Interviewer: The target is a nucleotidyltransferase from Megamimivirinae: MSEREEILDFLFKNKSFIFGGYVYKYTIRGEETKDIDVAVPNYIFHKIFFELQNKYDCKLIRFHEKDGIKNVGMICHGQHFDLQDAKSVINLLANSNIELTRLVLVDRKKFAYLTNKGILNTTHSKIKQVKNNILQSKINNKNFKNDKHKIYFKDWEIC

The starting binder is: MELEAMLRIFLSTERDLEEYVEYYESGLYSIYDDDFEDYFFGISKEEAEEYIKDFIRDFKEFLKKQFGITDEEEIERLFGMTEEEMIEYLFR

Computed backbone of the complex, before any changes:
């Protein structure tokens, strides 16, 4: 099992999910991505950070908090992990009109679809529909960079 | 700067844990949340108690390793401080 796979399993075991480019670019389209965006429950954020640092030799490279919303950047053996407050991520994704951004990973091999009410839907037909849309259409990455929903992928500060 | 960032992650987590426990004890969650335990935000009282134990253990380890603080009376005083007071105390 690779170091990445071990870290991902640790995150999933601790109520975290993966969203963003790792999902729709890497896992579905087979495209390379640099960052893994992770939604972390706000009440165990210290546990995730502390274990990544101490057990998995991850290095803290960014921290920002505004209005109680945490954003933490870590690098683990060359892999960038962008840890964000799950409540904030769910709110932004649920209000997004870009359907593909709502497909998330809740396990290394299990997708879920985040509804506009912020509820995870694991219905196979909906997930298959969104996967097919991702494969049949190429979402222009510039739309994400210019969309306010994309801002939280880029507004990190160096510690 | 990195050490202060680590401290602020701990303090932010503690704040969120305390708010969650207060909300759960209010009774607003118990009737409806058992049927709506979502994957990411629903935790039981037992889970919250375990997360608090984990937090206290980890924070004491952080204080020991990074600030050399092991005296229980000093640690109790730190837990009684506001975030601003604690930061001023630890970083002078």
């Amino acid at each position: 099992m690779s170091e990445r796979e071990e870290i991902l399993d640790f995150l999933f075991k601790n109520k975290s999910f993966i969203f963003g480019g790792y999902v729709y670019k890497y896992t579905i389209r087979g495209e390379e991505t640099k960052d893994i965006d992770v939604a972390v429950p706000n009440y165990i954020f210290h546990k995730i950070f502390f274990e990544l640092q101490n057990k998995y030799d991850c290095k803290l490279i960014r921290f920002h908090e505004k209005d109680g919303i945490k954003n933490v950047g870590m690098i683990c053996h060359g892999q960038h992990f962008d840890l964000q407050d799950a409540k904030s991520v769910i709110n932004l994704l649920a209000n997004s009109n870009i359907e593909l951004t709502r497909l998330v990973l809740v396990d290394r091999k299990k997708f879920a679809y985040l509804t506009n009410k912020g509820i995870l839907n694991t219905t196979h037909s909906k997930i298959k529909q969104v996967k097919n849309n991702i494969l049949q259409s190429k979402i222009n990455n510039k739309n994400f960079k210019n969309d306010k929903h994309k801002i939280y992928f880029k507004d990190w500060e160096i510690c | 700067m990195e050490l202060e960032a680590m401290l602020r992650i701990f303090l932010s987590t503690e704040r969120d844990l305390e708010e969650y426990v207060e909300y759960y004890e209010s009774g607003l969650y118990s009737i409806y949340d058992d049927d709506f335990e979502d994957y990411f935000f629903g935790i039981s009282k037992e889970e919250a108690e375990e997360y608090i134990k984990d937090f206290i253990r980890d924070f004491k380890e952080f204080l020991k390793k990074q600030f050399g603080i092991t005296d229980e009376e000093e640690i109790e005083r730190l837990f009684g401080m506001t975030e601003e007071e604690m930061i001023e105390y630890l970083f002078r």

All structures and outcomes here are computed predictions, not measurements.

How does the binder fare with aspartate in place of Glu2, proline in place of Ala5, arginine in place of Met6 and tyrosine in place of Phe55?

Designer: It ranks worse. Arg6 keeps target Phe49 and adds Phe50 and Gln53, but binder Ile9 and Phe40 lose some packing. Proline may strain the first helix, though no mutation is isolated.

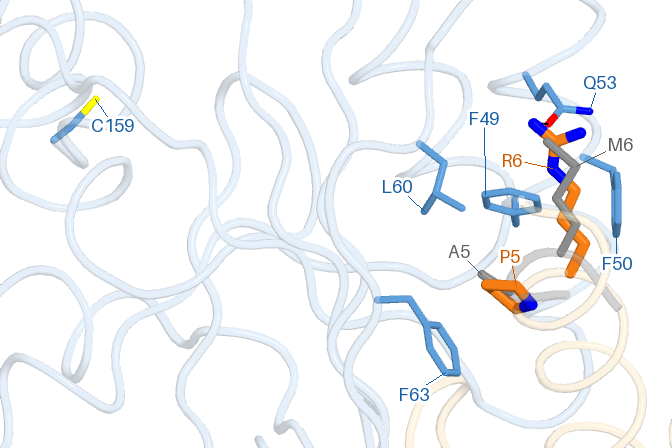
Arginine in place of Met6 and proline in place of Ala5, old side chains gray and new orange, with target Phe49, Phe50, Gln53 and Phe63 in blue. Here and below, any dashes link polar atoms that lie close in one sampled model; the text counts only contacts that most of the models share.

Interviewer: What about isoleucine in place of Arg8, tyrosine in place of Ile9, tryptophan in place of Ile43 and methionine in place of Tyr51?

Designer: That mutant ranks far worse and cannot be placed reliably. Ile9 originally nestles among target His46, Phe49, Phe63 and Val72, where tyrosine may be too bulky, but the other mutations also alter interface residues.

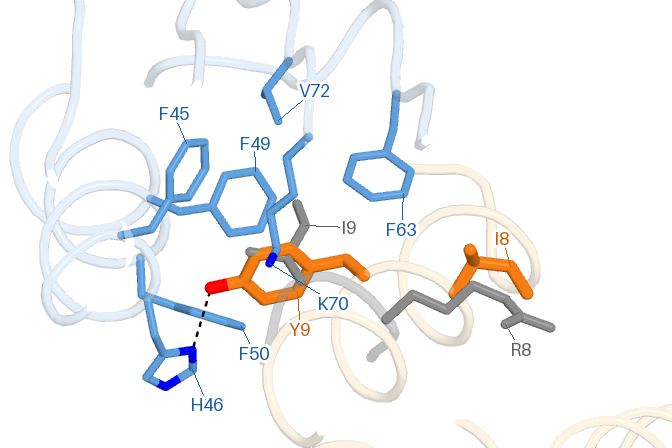
Tyrosine in place of Ile9 and isoleucine in place of Arg8, with target His46, Phe49, Phe63 and Val72.

Interviewer: And glutamine in place of Ala5, leucine in place of both Phe36 and Phe41, and lysine in place of Arg77?

Designer: It is a far poorer predicted binder. Loop residue Phe41 originally rests against target Ala86, Lys87 and Ile90, but without a dependable mutant structure the cause is unclear.

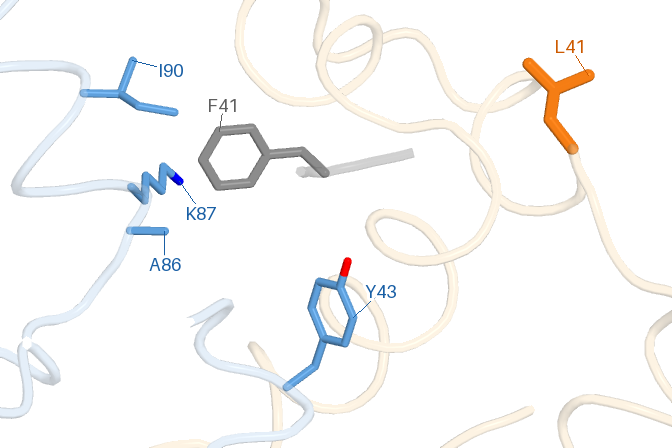
Leucine in place of Phe41, overlaid on the earlier pose, with target Ala86, Lys87 and Ile90.

Interviewer: What does glutamate in place of Met6 do?

Designer: The predicted effect is positive, making this the baseline. Glu6 keeps methionine's contact with target Phe49 and adds a hydrogen bond to Gln53, so a polar tip seems to suit this hydrophobic patch's edge. Binder Ile9 and Phe10 also gain packing, and Lys65 bonds to target Asn54.

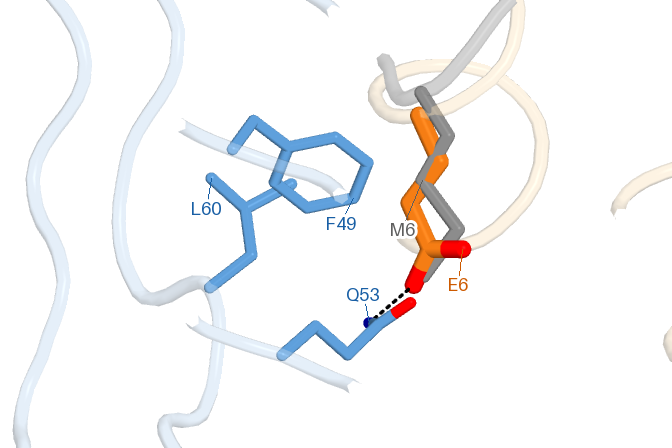
Glutamate in place of Met6, with target Phe49, Gln53 and Leu60.

Interviewer: And tryptophan in place of Phe55, in the second helix?

Designer: It ranks worse. Either ring lies against target His46, but binder Ile9, Phe10 and Asp58 lose contacts while others form. The larger ring may unsettle neighbouring packing.

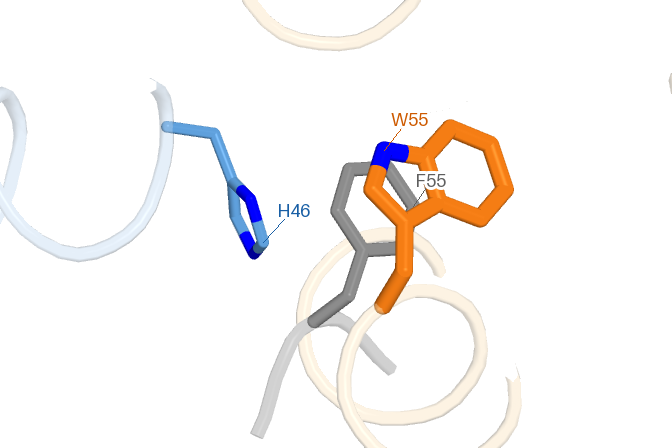
Tryptophan in place of Phe55, with target His46.

Interviewer: How about arginine in place of Phe36 and lysine in place of Gln66?

Designer: This ranks better, and both join the baseline. Position 36 gives up its contact with target Ile119, while Lys66 only grazes target Gln53. The contacts don't explain the gain.

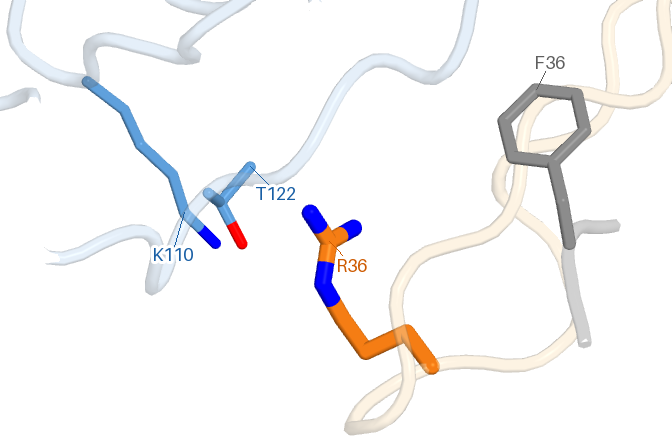
Arginine in place of Phe36, the old binder overlaid on the new pose, with target Lys110 and Thr122.

Interviewer: What about leucine in place of Phe41 alone?

Designer: The predicted effect is about neutral, so phenylalanine stays. Packing moves from target Lys15 and Pro41 to Ala86 and Ile90, while the backbone hydrogen bond to Tyr43 persists. Either hydrophobic residue appears acceptable.

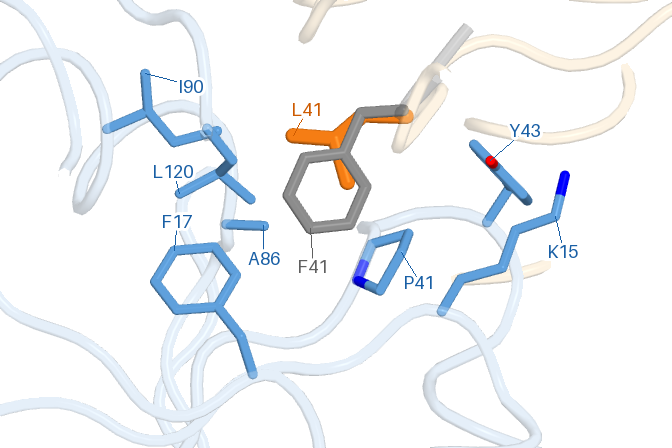
Leucine in place of Phe41, with target Lys15, Pro41, Tyr43, Ala86 and Ile90.

Interviewer: And glutamate in place of Lys65?

Designer: The predicted effect is strongly negative. Both side chains merely brush target Asn54 from the second helix, but binder Glu6 loses its hydrogen bond to target Gln53. Added negative charge may disturb that region.

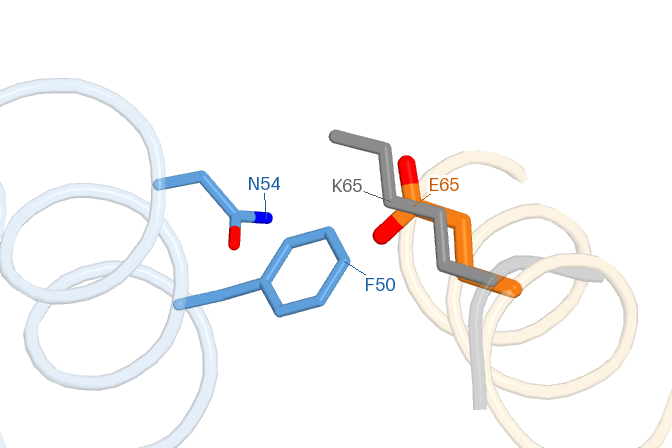
Glutamate in place of Lys65, with target Phe50 and Asn54.

Interviewer: What happens with proline in place of both Ile31 and Asp33, and glutamate in place of both Tyr39 and Lys53?

Designer: The mutant ranks far worse. Tyr39's light contacts with target Val106 and Leu120 vanish, and the binder shifts. Loop stiffening or added negative charge could be responsible.

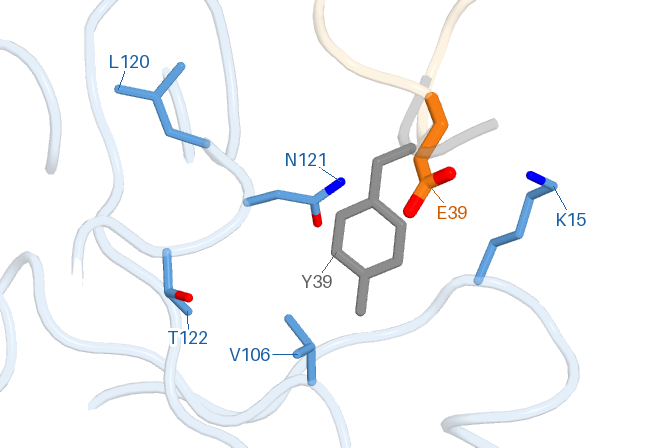
Glutamate in place of Tyr39, with target Val106 and Leu120.

Interviewer: And glutamine in place of Lys65?

Designer: It ranks about the same, so lysine remains. Like glutamate, glutamine skims target Phe50 and Asn54. This suggests that avoiding negative charge here matters more than keeping a positive one.

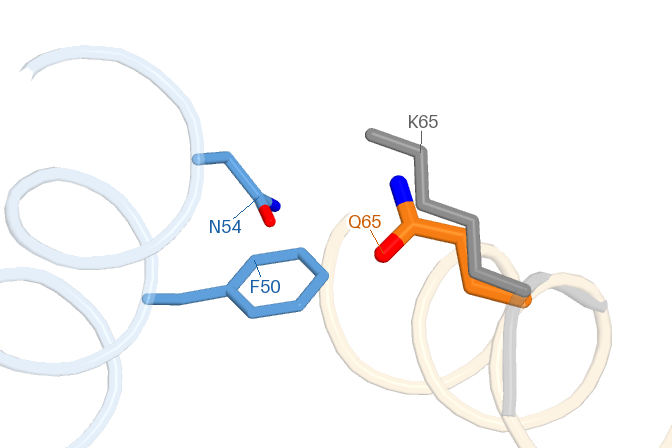
Glutamine in place of Lys65, with target Phe50 and Asn54.

Interviewer: What about phenylalanine in place of Arg36 and glutamate in place of Lys66?

Designer: That makes a far poorer predicted binder. Neither new residue holds a target contact, the binder moves, and its Ile9 trades target Leu60 and Val72 for His46. An acid may be unwelcome at 66, as at 65, though the mutations aren't separated.

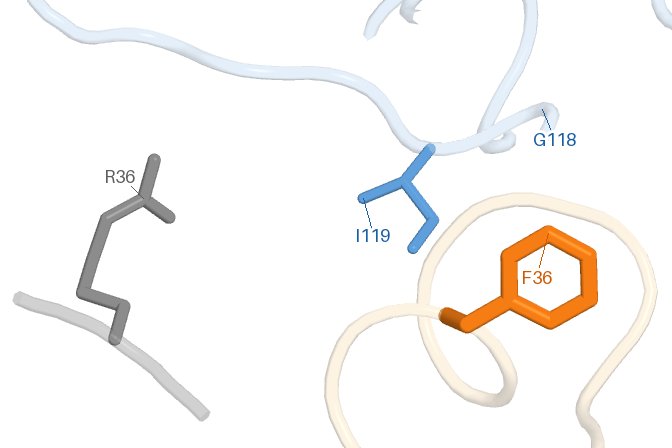
Phenylalanine in place of Arg36, the old binder overlaid on the new pose, with target Gly118 and Ile119.

Interviewer: How about glutamine in place of Ala5, proline in place of Ile31, leucine in place of Phe41 and tryptophan in place of Phe55?

Designer: The predicted effect is positive, and all four enter the baseline. Where alanine hardly reaches target Phe63, Gln5 lies against it and hydrogen-bonds to its backbone. Leu41 meets target Ala86 and Lys87 but drops the bond to Tyr43. Trp55 stays on target His46, and Pro31 makes no lasting contact. Each also appears in a mutant that ranks worse, so context seems important, and none earns sole credit.

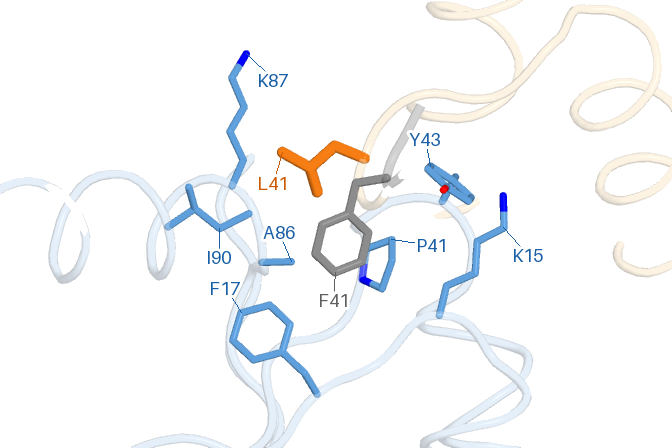
Leucine in place of Phe41, with target Tyr43, Ala86 and Lys87.

Interviewer: And glycine in place of Arg15, leucine in place of Asp16, methionine in place of Leu17 and lysine in place of Tyr51?

Designer: It ranks far worse. The salt bridges from Arg15 to target Glu65 and from Asp16 to target Lys70 disappear, position 51 loses target Ile44, and the binder shifts. Those charge pairs plausibly help position the first helix.

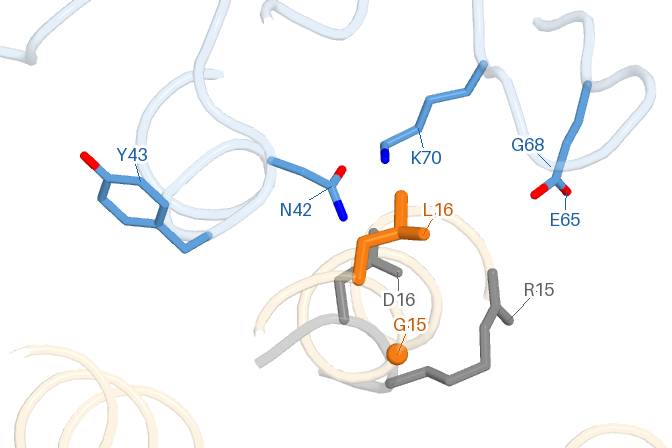
Leucine in place of Asp16 and glycine in place of Arg15, with target Asn42, Glu65 and Lys70.

Interviewer: What about glutamine in place of Glu6 and alanine in place of Glu61?

Designer: The predicted effect is large and negative. Gln6 still engages target Phe49 and Gln53, but Ala61 loses glutamate's contact with target Phe50. Binder Gln5 also loses its hydrogen bond, and Ile9 some packing. Either mutation could be the cause.

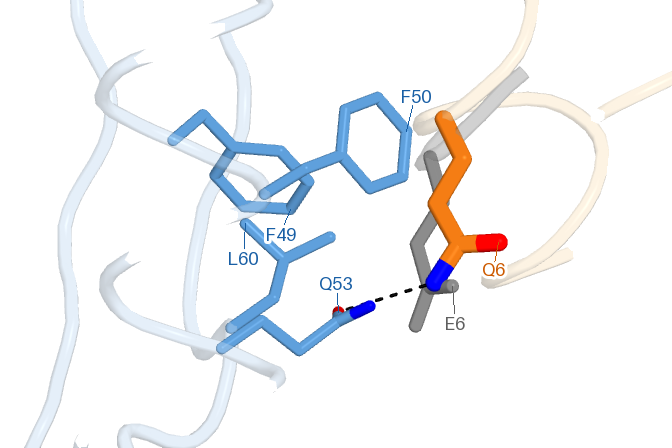
Glutamine in place of Glu6, with target Phe49, Phe50 and Gln53.

Interviewer: And valine in place of Ile43?

Designer: The ranking is essentially unchanged, so isoleucine stays. Both touch target Tyr43 from the loop, suggesting the extra carbon is dispensable.

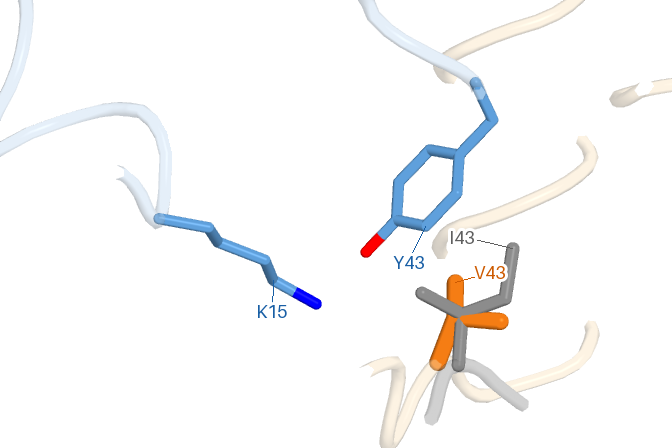
Valine in place of Ile43, with target Lys15 and Tyr43.

Interviewer: Which design ranks best overall?

Designer: The baseline carrying Gln5, Glu6, Pro31, Arg36, Leu41, Trp55 and Lys66 ranks far better than the start, with a confidently predicted interface: MELEQELRIFLSTERDLEEYVEYYESGLYSPYDDDREDYFLGISKEEAEEYIKDWIRDFKEFLKKKFGITDEEEIERLFGMTEEEMIEYLFR

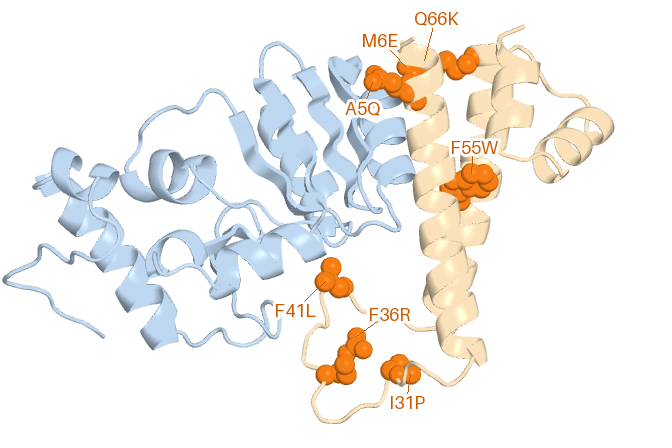
The final complex, with the target pale blue, the binder pale orange and mutated side chains as orange spheres.

Interviewer: What does this target want from a binder?

Designer: The predictions favor a first helix with hydrophobic Ile9 and Phe10 against the target's aromatic patch of Phe49, Phe50 and Phe63. Around them, they favor polar partners: Gln5 for the target's Phe63 backbone, Glu6 for its Gln53, and Arg15 and Asp16 for its Glu65 and Lys70.

Binder Leu17, Ile43 and Tyr51 cover target Tyr43, an aromatic residue at 55 meets target His46, and Glu61 and Phe62 lie against target Phe50. The loop accepts phenylalanine or leucine at 41 and isoleucine or valine at 43, while 65 takes lysine or glutamine.

The predictions disfavor glutamate at 65, and tryptophan at 55 as a lone mutation. Less certainly, since the mutations come in groups, they argue against an acid at 66, proline at 5, crowding position 9, shortening Glu61 or removing the first helix's salt bridges.